# Designing a minibinder for RsbW

How can a small protein grip a surface that mixes oily side chains with charges of both signs? This site on the serine/threonine-protein kinase RsbW, from Eubacteriales, spans several helices and a loop. Covering it displaces water, so buried polar groups need new partners.

Target sequence: MSEVIKMQFPAKREYIKAIRLAVSGIACNIDYNIDEIEDLKACVAEACILFLCRQASDGLEITLGCDDAIRVSVRGTGNMKMCEECTDCTGFSEEISRLMIESLSDDADFHEENGVLQEVTFSKKPMVQ

Starting binder, 63 residues: SEERRRERKIKRIIKLIKLLEAQLEELAKIPVSGPFGDIIEMREESLKRLKKLLEKKLKEMRQ

Here is the predicted structure of the unmutated complex.
Amino acid sequence: MSEVIKMQFPAKREYIKAIRLAVSGIACNIDYNIDEIEDLKACVAEACILFLCRQASDGLEITLGCDDAIRVSVRGTGNMKMCEECTDCTGFSEEISRLMIESLSDDADFHEENGVLQEVTFSKKPMVQ
Amino acid sequence: SEERRRERKIKRIIKLIKLLEAQLEELAKIPVSGPFGDIIEMREESLKRLKKLLEKKLKEMRQ
Repeated sequence: MSEVIKMQFPAKREYIKAIRLAVSGIACNIDYNIDEIEDLKACVAEACILFLCRQASDGLEITLGCDDAIRVSVRGTGNMKMCEECTDCTGFSEEISRLMIESLSDDADFHEENGVLQEVTFSKKPMVQ
Repeated sequence: SEERRRERKIKRIIKLIKLLEAQLEELAKIPVSGPFGDIIEMREESLKRLKKLLEKKLKEMRQ
């Protein structure tokens, strides 16, 4: 039976560092190497950026499904609307965030409804022995 | 043919590396002393790591 950890944060860039640390701390309980943990941290940060720059969400819900691998879900919560003049989105493109998540994880899914991003999910398998 | 498929993959990886280099150049123009400094540094580190991964894959595919 896998374990599920849910975390709720305000949708603010100041919390991305804390989210990365939480993922790193939980991933240490699984047989990932250092590079794999860094890849997970990068993916979750980029997923959060997608909700901060594309949509002005009130909050972020991070869900970790943990067994012999970690599956991460990032959802925007609360009042969500498209960010037309986001000053916090300096030089960040959605294309690059998607590219990084797809390249650094094994499975990535971007769930949209009517062009509005609802959830980003990704996983990474530890090196097989 | 398998050689043409491999050549297409190589060309795609080269294009991705160039895209990452362009993004790194754009991020270098943004002051790290501003409110986005932490996020810029985190993204730069991640982009450099991805670029190294792609360069390693490219070297392996050419050998």

The structures are predictions, and every verdict on binding is computed from their interfaces rather than measured. Each round mutates the current lead, the best design so far, and is judged against it.

## Round 1: p.Val32Leu and p.Ser46Asp

Q: What follows from p.Val32Leu in the binder's loop and p.Ser46Asp in its second helix?

A: The predicted effect is positive, and both are kept. Ser46 only grazes the target, whereas Asp46 forms a salt bridge with target Arg20 and rests against Ala42, despite the like charge of target Glu46 nearby. Neither residue at binder position 32 makes steady contact, so the bridge is the likelier explanation.

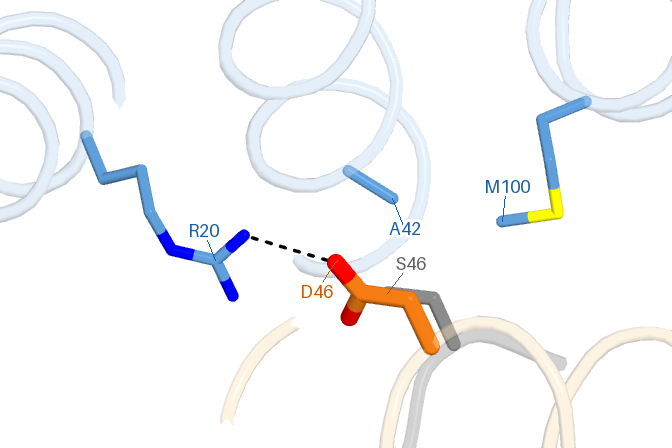
p.Ser46Asp beside target Arg20, Ala42 and Met100, with the old side chain gray, the new one orange and target residues blue. Here and below, any dashes link polar atoms that lie close in one sampled model; the description keeps to bonds found in a majority of the models.

## Round 2: p.Gln23Glu and p.Arg49Leu

Q: How about p.Gln23Glu in the first helix with p.Arg49Leu in the second?

A: The predicted effect is strongly negative. Leucine cannot replace Arg49's salt bridge to target Asp39 or its hydrogen bond to the Asp35 backbone. Glu23 still touches target Ile96 but lacks glutamine's bond to the Gly91 backbone. The binder also shifts, making blame hard to assign.

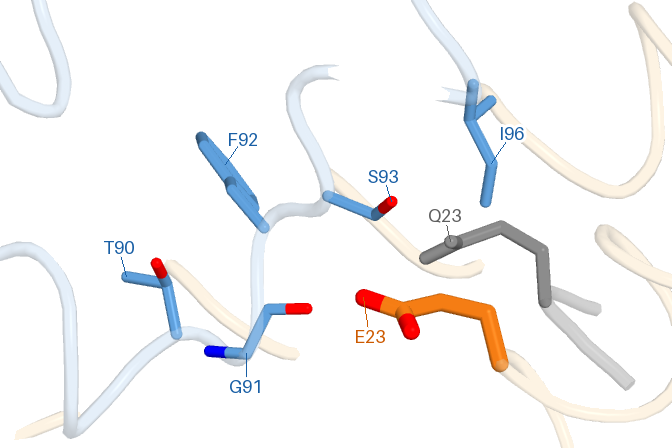
p.Gln23Glu with target residues Thr90 to Ser93 and Ile96.

## Round 3: p.Leu50Phe and p.Leu53Lys

Q: What if the second helix takes p.Leu50Phe and p.Leu53Lys?

A: This pair has a positive predicted effect and joins the current lead. Phe50 covers the same target residues as leucine, Met100, Ser103 and Leu104, with a broader side chain. Leu53 only skims target Leu104; Lys53 lies against it and forms salt bridges to Asp35 and Asp39. Lysine's hydrocarbon stem and charged tip plausibly suit this border between oily and acidic surface.

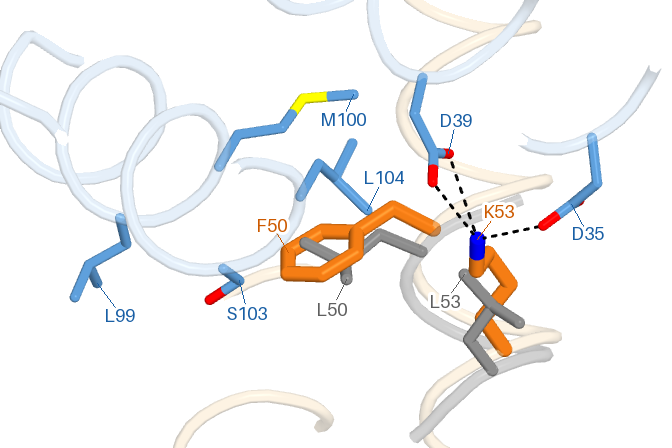
p.Leu50Phe and p.Leu53Lys with target Asp35, Asp39, Met100, Ser103 and Leu104.

## Round 4: p.Gln23Glu and p.Phe36Asp

Q: How does p.Gln23Glu fare alongside p.Phe36Asp in the loop?

A: The predicted effect is positive, and both carry forward. Glu23 trades the bond to target Gly91 for hydrogen bonds to the Phe92 and Ser93 backbone and to the Ser93 side chain. Asp36 adds a salt bridge with target Arg13, which phenylalanine merely leans on. Glu23 evidently can work, suggesting that p.Arg49Leu was the trouble in round 2.

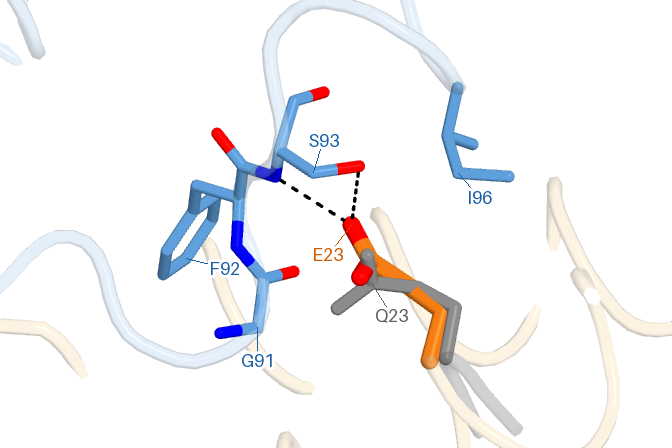
p.Gln23Glu with target Gly91, Phe92, Ser93 and Ile96.

## Round 5: p.Leu27Glu, p.Ile39Phe and p.Met42Gln

Q: What comes of p.Leu27Glu in the first helix, plus p.Ile39Phe and p.Met42Gln in the second?

A: Together their predicted effect is negative. Glu27 gives up leucine's packing against target Gly91 and Phe92. Phe39 keeps contact with target Phe92 but exchanges Arg13 and Ile16 for Glu46 and Ile49. Gln42 retains target Arg20 while losing methionine's contact with Ile16 and Ala45. Any of these could contribute.

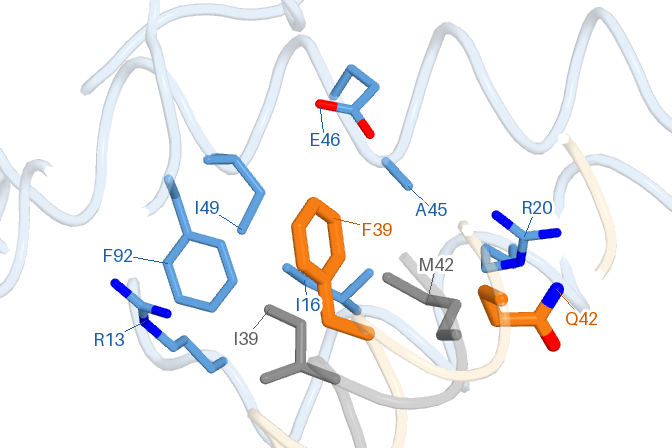
p.Ile39Phe and p.Met42Gln with target Arg13, Ile16, Arg20, Ala45, Ile49 and Phe92.

## Round 6: p.Leu27Ile, p.Asp36Glu and p.Arg43Lys

Q: What about the conservative swaps p.Leu27Ile, p.Asp36Glu and, in the second helix, p.Arg43Lys?

A: Their predicted effect is negative. Ile27 loses target Gly91, and Glu36 loses the salt bridge to Arg13. Lys43 preserves arginine's links to target Glu46 and Ser97, but not its bond to the Gly91 backbone. Matching charge or oiliness apparently does not guarantee matching geometry.

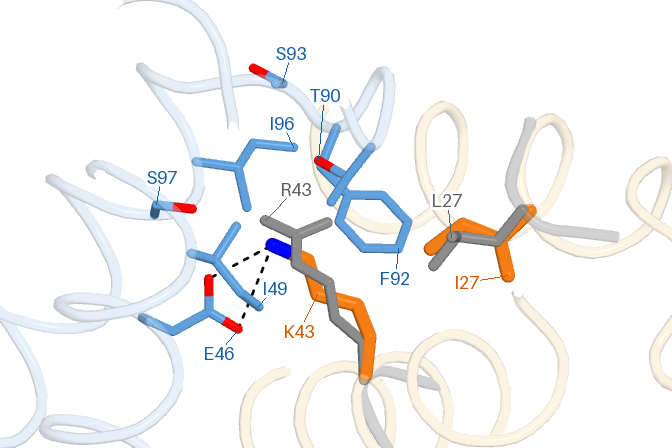
p.Arg43Lys and p.Leu27Ile with target Glu46, Ile49, Phe92 and Ser97.

## Round 7: p.Arg43Met and p.Phe50Ile

Q: Where do p.Arg43Met and p.Phe50Ile take the design?

A: The predicted effect is sharply negative. No reliable binding arrangement emerges, so there are no new contacts to read. Methionine cannot form Arg43's salt bridge to target Glu46, and isoleucine offers Met100 and Leu104 less surface than Phe50 does; either might matter.

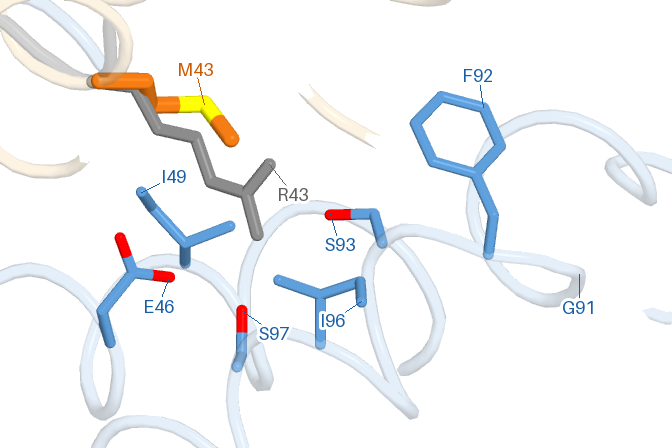
The site of p.Arg43Met, with target Glu46, Gly91, Phe92 and Ser97.

## Round 8: p.Ile30Phe and p.Lys53Arg

Q: What do p.Ile30Phe in the loop and p.Lys53Arg do?

A: The predicted effect comes out negative. Phe30 settles against target Thr90 and Gly91, where isoleucine has only a light touch on that loop. Arg53 keeps the bridge to target Asp39 but loses Asp35 and Leu104, and binder Glu23 loses its bond to the Ser93 side chain. These losses may outweigh the added packing.

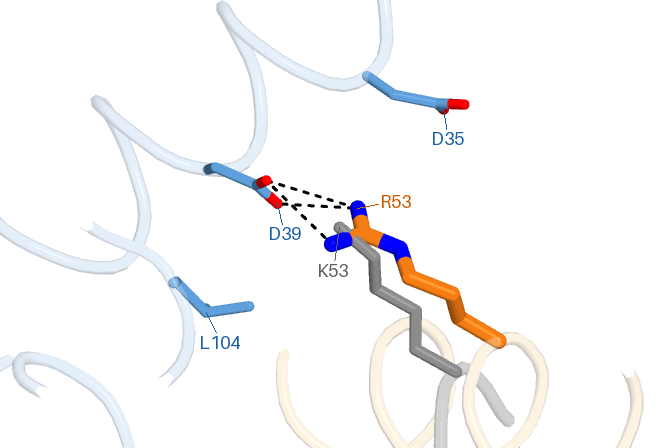
p.Lys53Arg with target Asp35, Asp39 and Leu104.

## Round 9: p.Leu19Lys, p.Glu23Asp and p.Leu47Trp

Q: Suppose the first helix takes p.Leu19Lys and p.Glu23Asp, and the second p.Leu47Trp?

A: A negative effect is predicted. Lys19 presses more closely than leucine on target Glu95 and Ile96. Trp47 keeps target Met100, adds Ile96 and hydrogen-bonds to Glu46. But Asp23 holds only the Ser93 side chain, probably being too short for glutamate's backbone bonds.

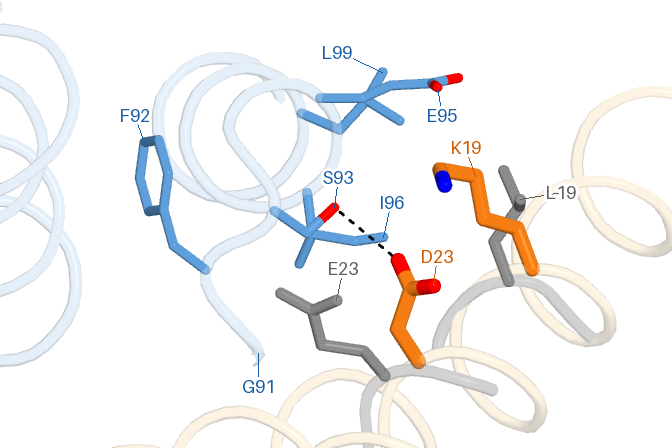
p.Glu23Asp and p.Leu19Lys with target Gly91 to Ser93, Glu95 and Ile96.

## Round 10: p.Leu19Tyr and p.Arg43Gln

Q: And p.Leu19Tyr with p.Arg43Gln?

A: Here the predicted effect is strongly negative. Tyr19 makes firmer contact with target Ile96 than leucine does. Neutral Gln43 hydrogen-bonds to target Glu46, but the salt bridge and the bonds to Gly91 and Ser97 disappear. Binder Glu23 also loses part of its hold, suggesting that Arg43 helps position the target loop.

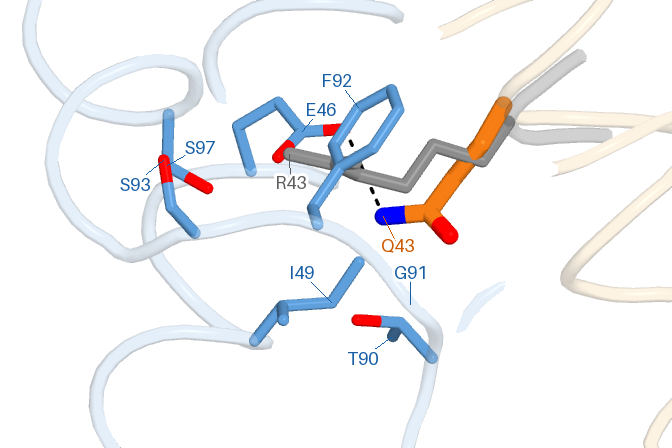
p.Arg43Gln with target Glu46, Ile49, Gly91, Phe92 and Ser97.

## Round 11: p.Glu23Asp and p.Lys53Asp

Q: What happens with two aspartates, p.Glu23Asp and p.Lys53Asp?

A: A large negative effect is predicted. Asp23 merely brushes target Ser93 and Ile96, with no hydrogen bonds. Asp53 replaces lysine's salt bridges with a negative charge beside target Asp39, where repulsion is expected.

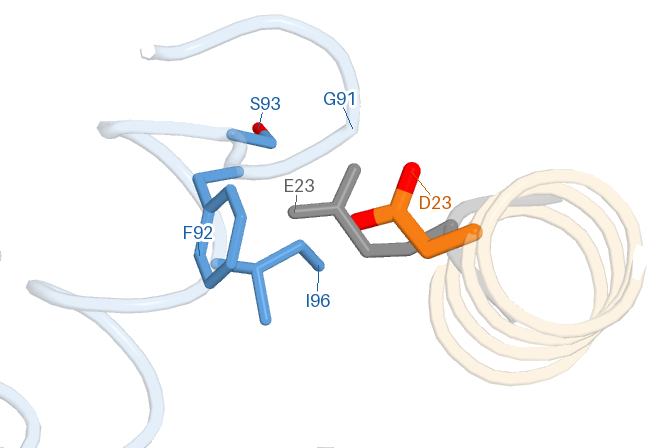
p.Glu23Asp with target Gly91, Phe92, Ser93 and Ile96.

## Round 12: p.Leu20Gln, p.Glu26Gln and p.Leu27Val

Q: How does the first helix respond to p.Leu20Gln, p.Glu26Gln and p.Leu27Val?

A: The predicted effect is heavily negative. Gln20 loosens leucine's contact with target Ile96, Gln26 loses Thr90, and the shorter Val27 leaves Gly91 and Phe92. This helix seems to lose much of its support along the target loop.

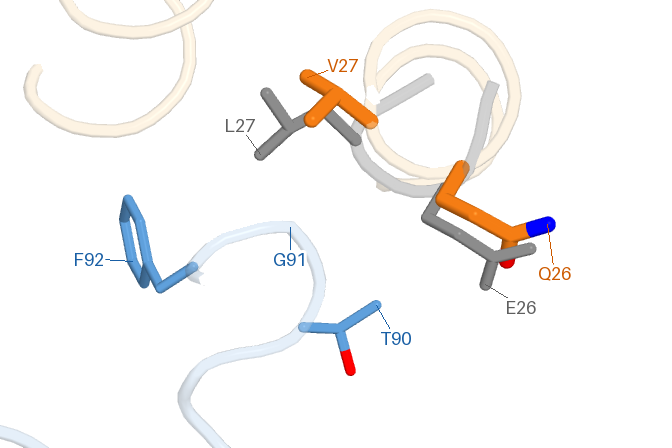
p.Leu27Val and p.Glu26Gln with target Thr90, Gly91 and Phe92.

## Round 13: p.Glu26Asp and p.Arg43Trp

Q: What results from p.Glu26Asp and p.Arg43Trp?

A: Their predicted effect is strongly negative. Asp26 no longer holds target Thr90. Trp43 lies against target Phe92 and Ile96 and hydrogen-bonds to Glu46, but lacks arginine's salt bridge, and binder Glu23 loses its hydrogen bonds. Bulk appears a poor substitute for that polar network.

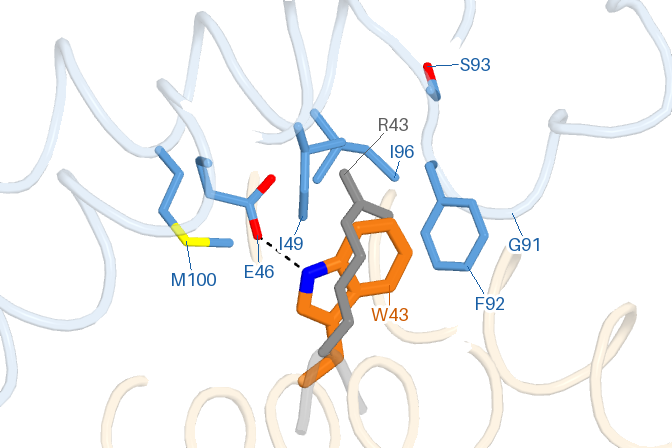
p.Arg43Trp with target Glu46, Gly91, Phe92, Ser93 and Ile96.

## Round 14: p.Leu20Glu and p.Leu47Phe

Q: What of p.Leu20Glu paired with p.Leu47Phe?

A: The prediction is a large negative effect. Glu20 keeps target Ile96 and adds Phe92 and a bond to the Ser93 backbone, while binder Glu23 loses bonds to that same loop. Phe47 contacts target Phe92 instead of Met100. The new contacts may come at the expense of better ones.

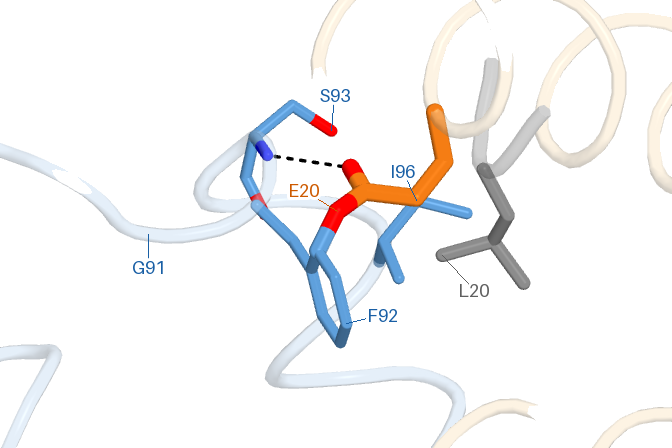
p.Leu20Glu with target Gly91 to Ser93 and Ile96, the old binder overlaid on the new pose.

## Round 15: p.Ile30Asp, p.Asp38Ala and p.Arg49Asp

Q: How do p.Ile30Asp and, in the second helix, p.Asp38Ala and p.Arg49Asp play out?

A: The predicted effect is steeply negative. Position 30 remains peripheral, and Ala38 loosens contact with target Lys17. Asp49 loses all of arginine's contacts with target Asp35, Glu38 and Asp39. As in round 2, removing this positive charge from an acidic patch is a likely cost.

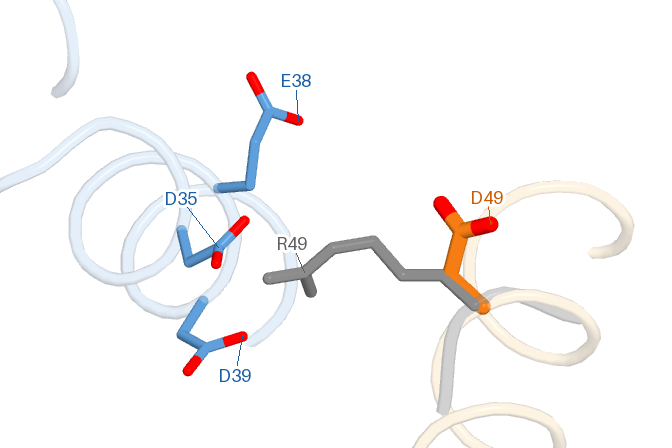
p.Arg49Asp with target Asp35, Glu38 and Asp39.

## Round 16: p.Leu16Glu, p.Ile39Phe and p.Met42Gln

Q: What if p.Leu16Glu in the first helix accompanies p.Ile39Phe and p.Met42Gln?

A: The predicted effect is positive, and all three are kept. Glu16 touches target Leu99 as leucine did, and Gln42 again retains only Arg20. Phe39 now keeps target Arg13, Ile16 and Phe92 while adding Ile49, so its ring may fill this space better. The contrast with round 5 casts suspicion on p.Leu27Glu, although Glu16 also differs and its contacts reveal no benefit.

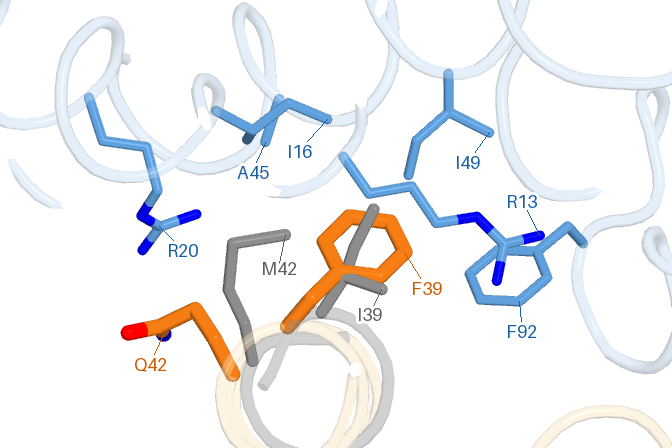
p.Ile39Phe and p.Met42Gln with target Arg13, Ile16, Arg20, Ile49 and Phe92.

## The overall best design

Round 16 gives the best design, predicted to bind far better than the start, with a confidently modelled interface.

Its sequence: SEERRRERKIKRIIKEIKLLEAELEELAKIPLSGPDGDFIEQREEDLKRFKKKLEKKLKEMRQ

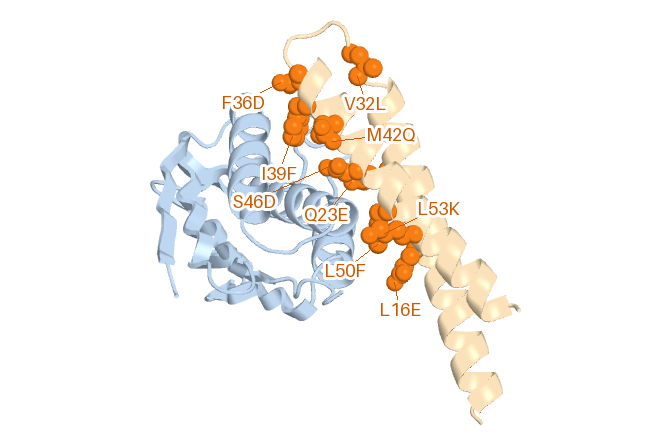
The whole final complex, target pale blue and binder pale orange, with side chains that differ from the start as orange spheres.

## What does this target want?

Because mutations come in groups, individual preferences are inferences. The predictions favor positive charges at binder Arg49 and Lys53, facing target Asp35 and Asp39, and short acids at binder Asp36 and Asp46, facing target Arg13 and Arg20.

At the target loop, they favor binder Glu23 for its reach to Ser93, with Glu26 against Thr90. Binder Arg43 links that loop to target Glu46, and every design replacing it fares worse.

For packing, they favor binder Leu20 on target Ile96, Leu27 and Phe39 around Phe92, and Leu47 and Phe50 around Met100.

They disfavor acids at binder positions 49 and 53, shorter side chains at 23 and 26, polar replacements at 20 and 27, and added bulk that disturbs the hydrogen bonds to the target loop.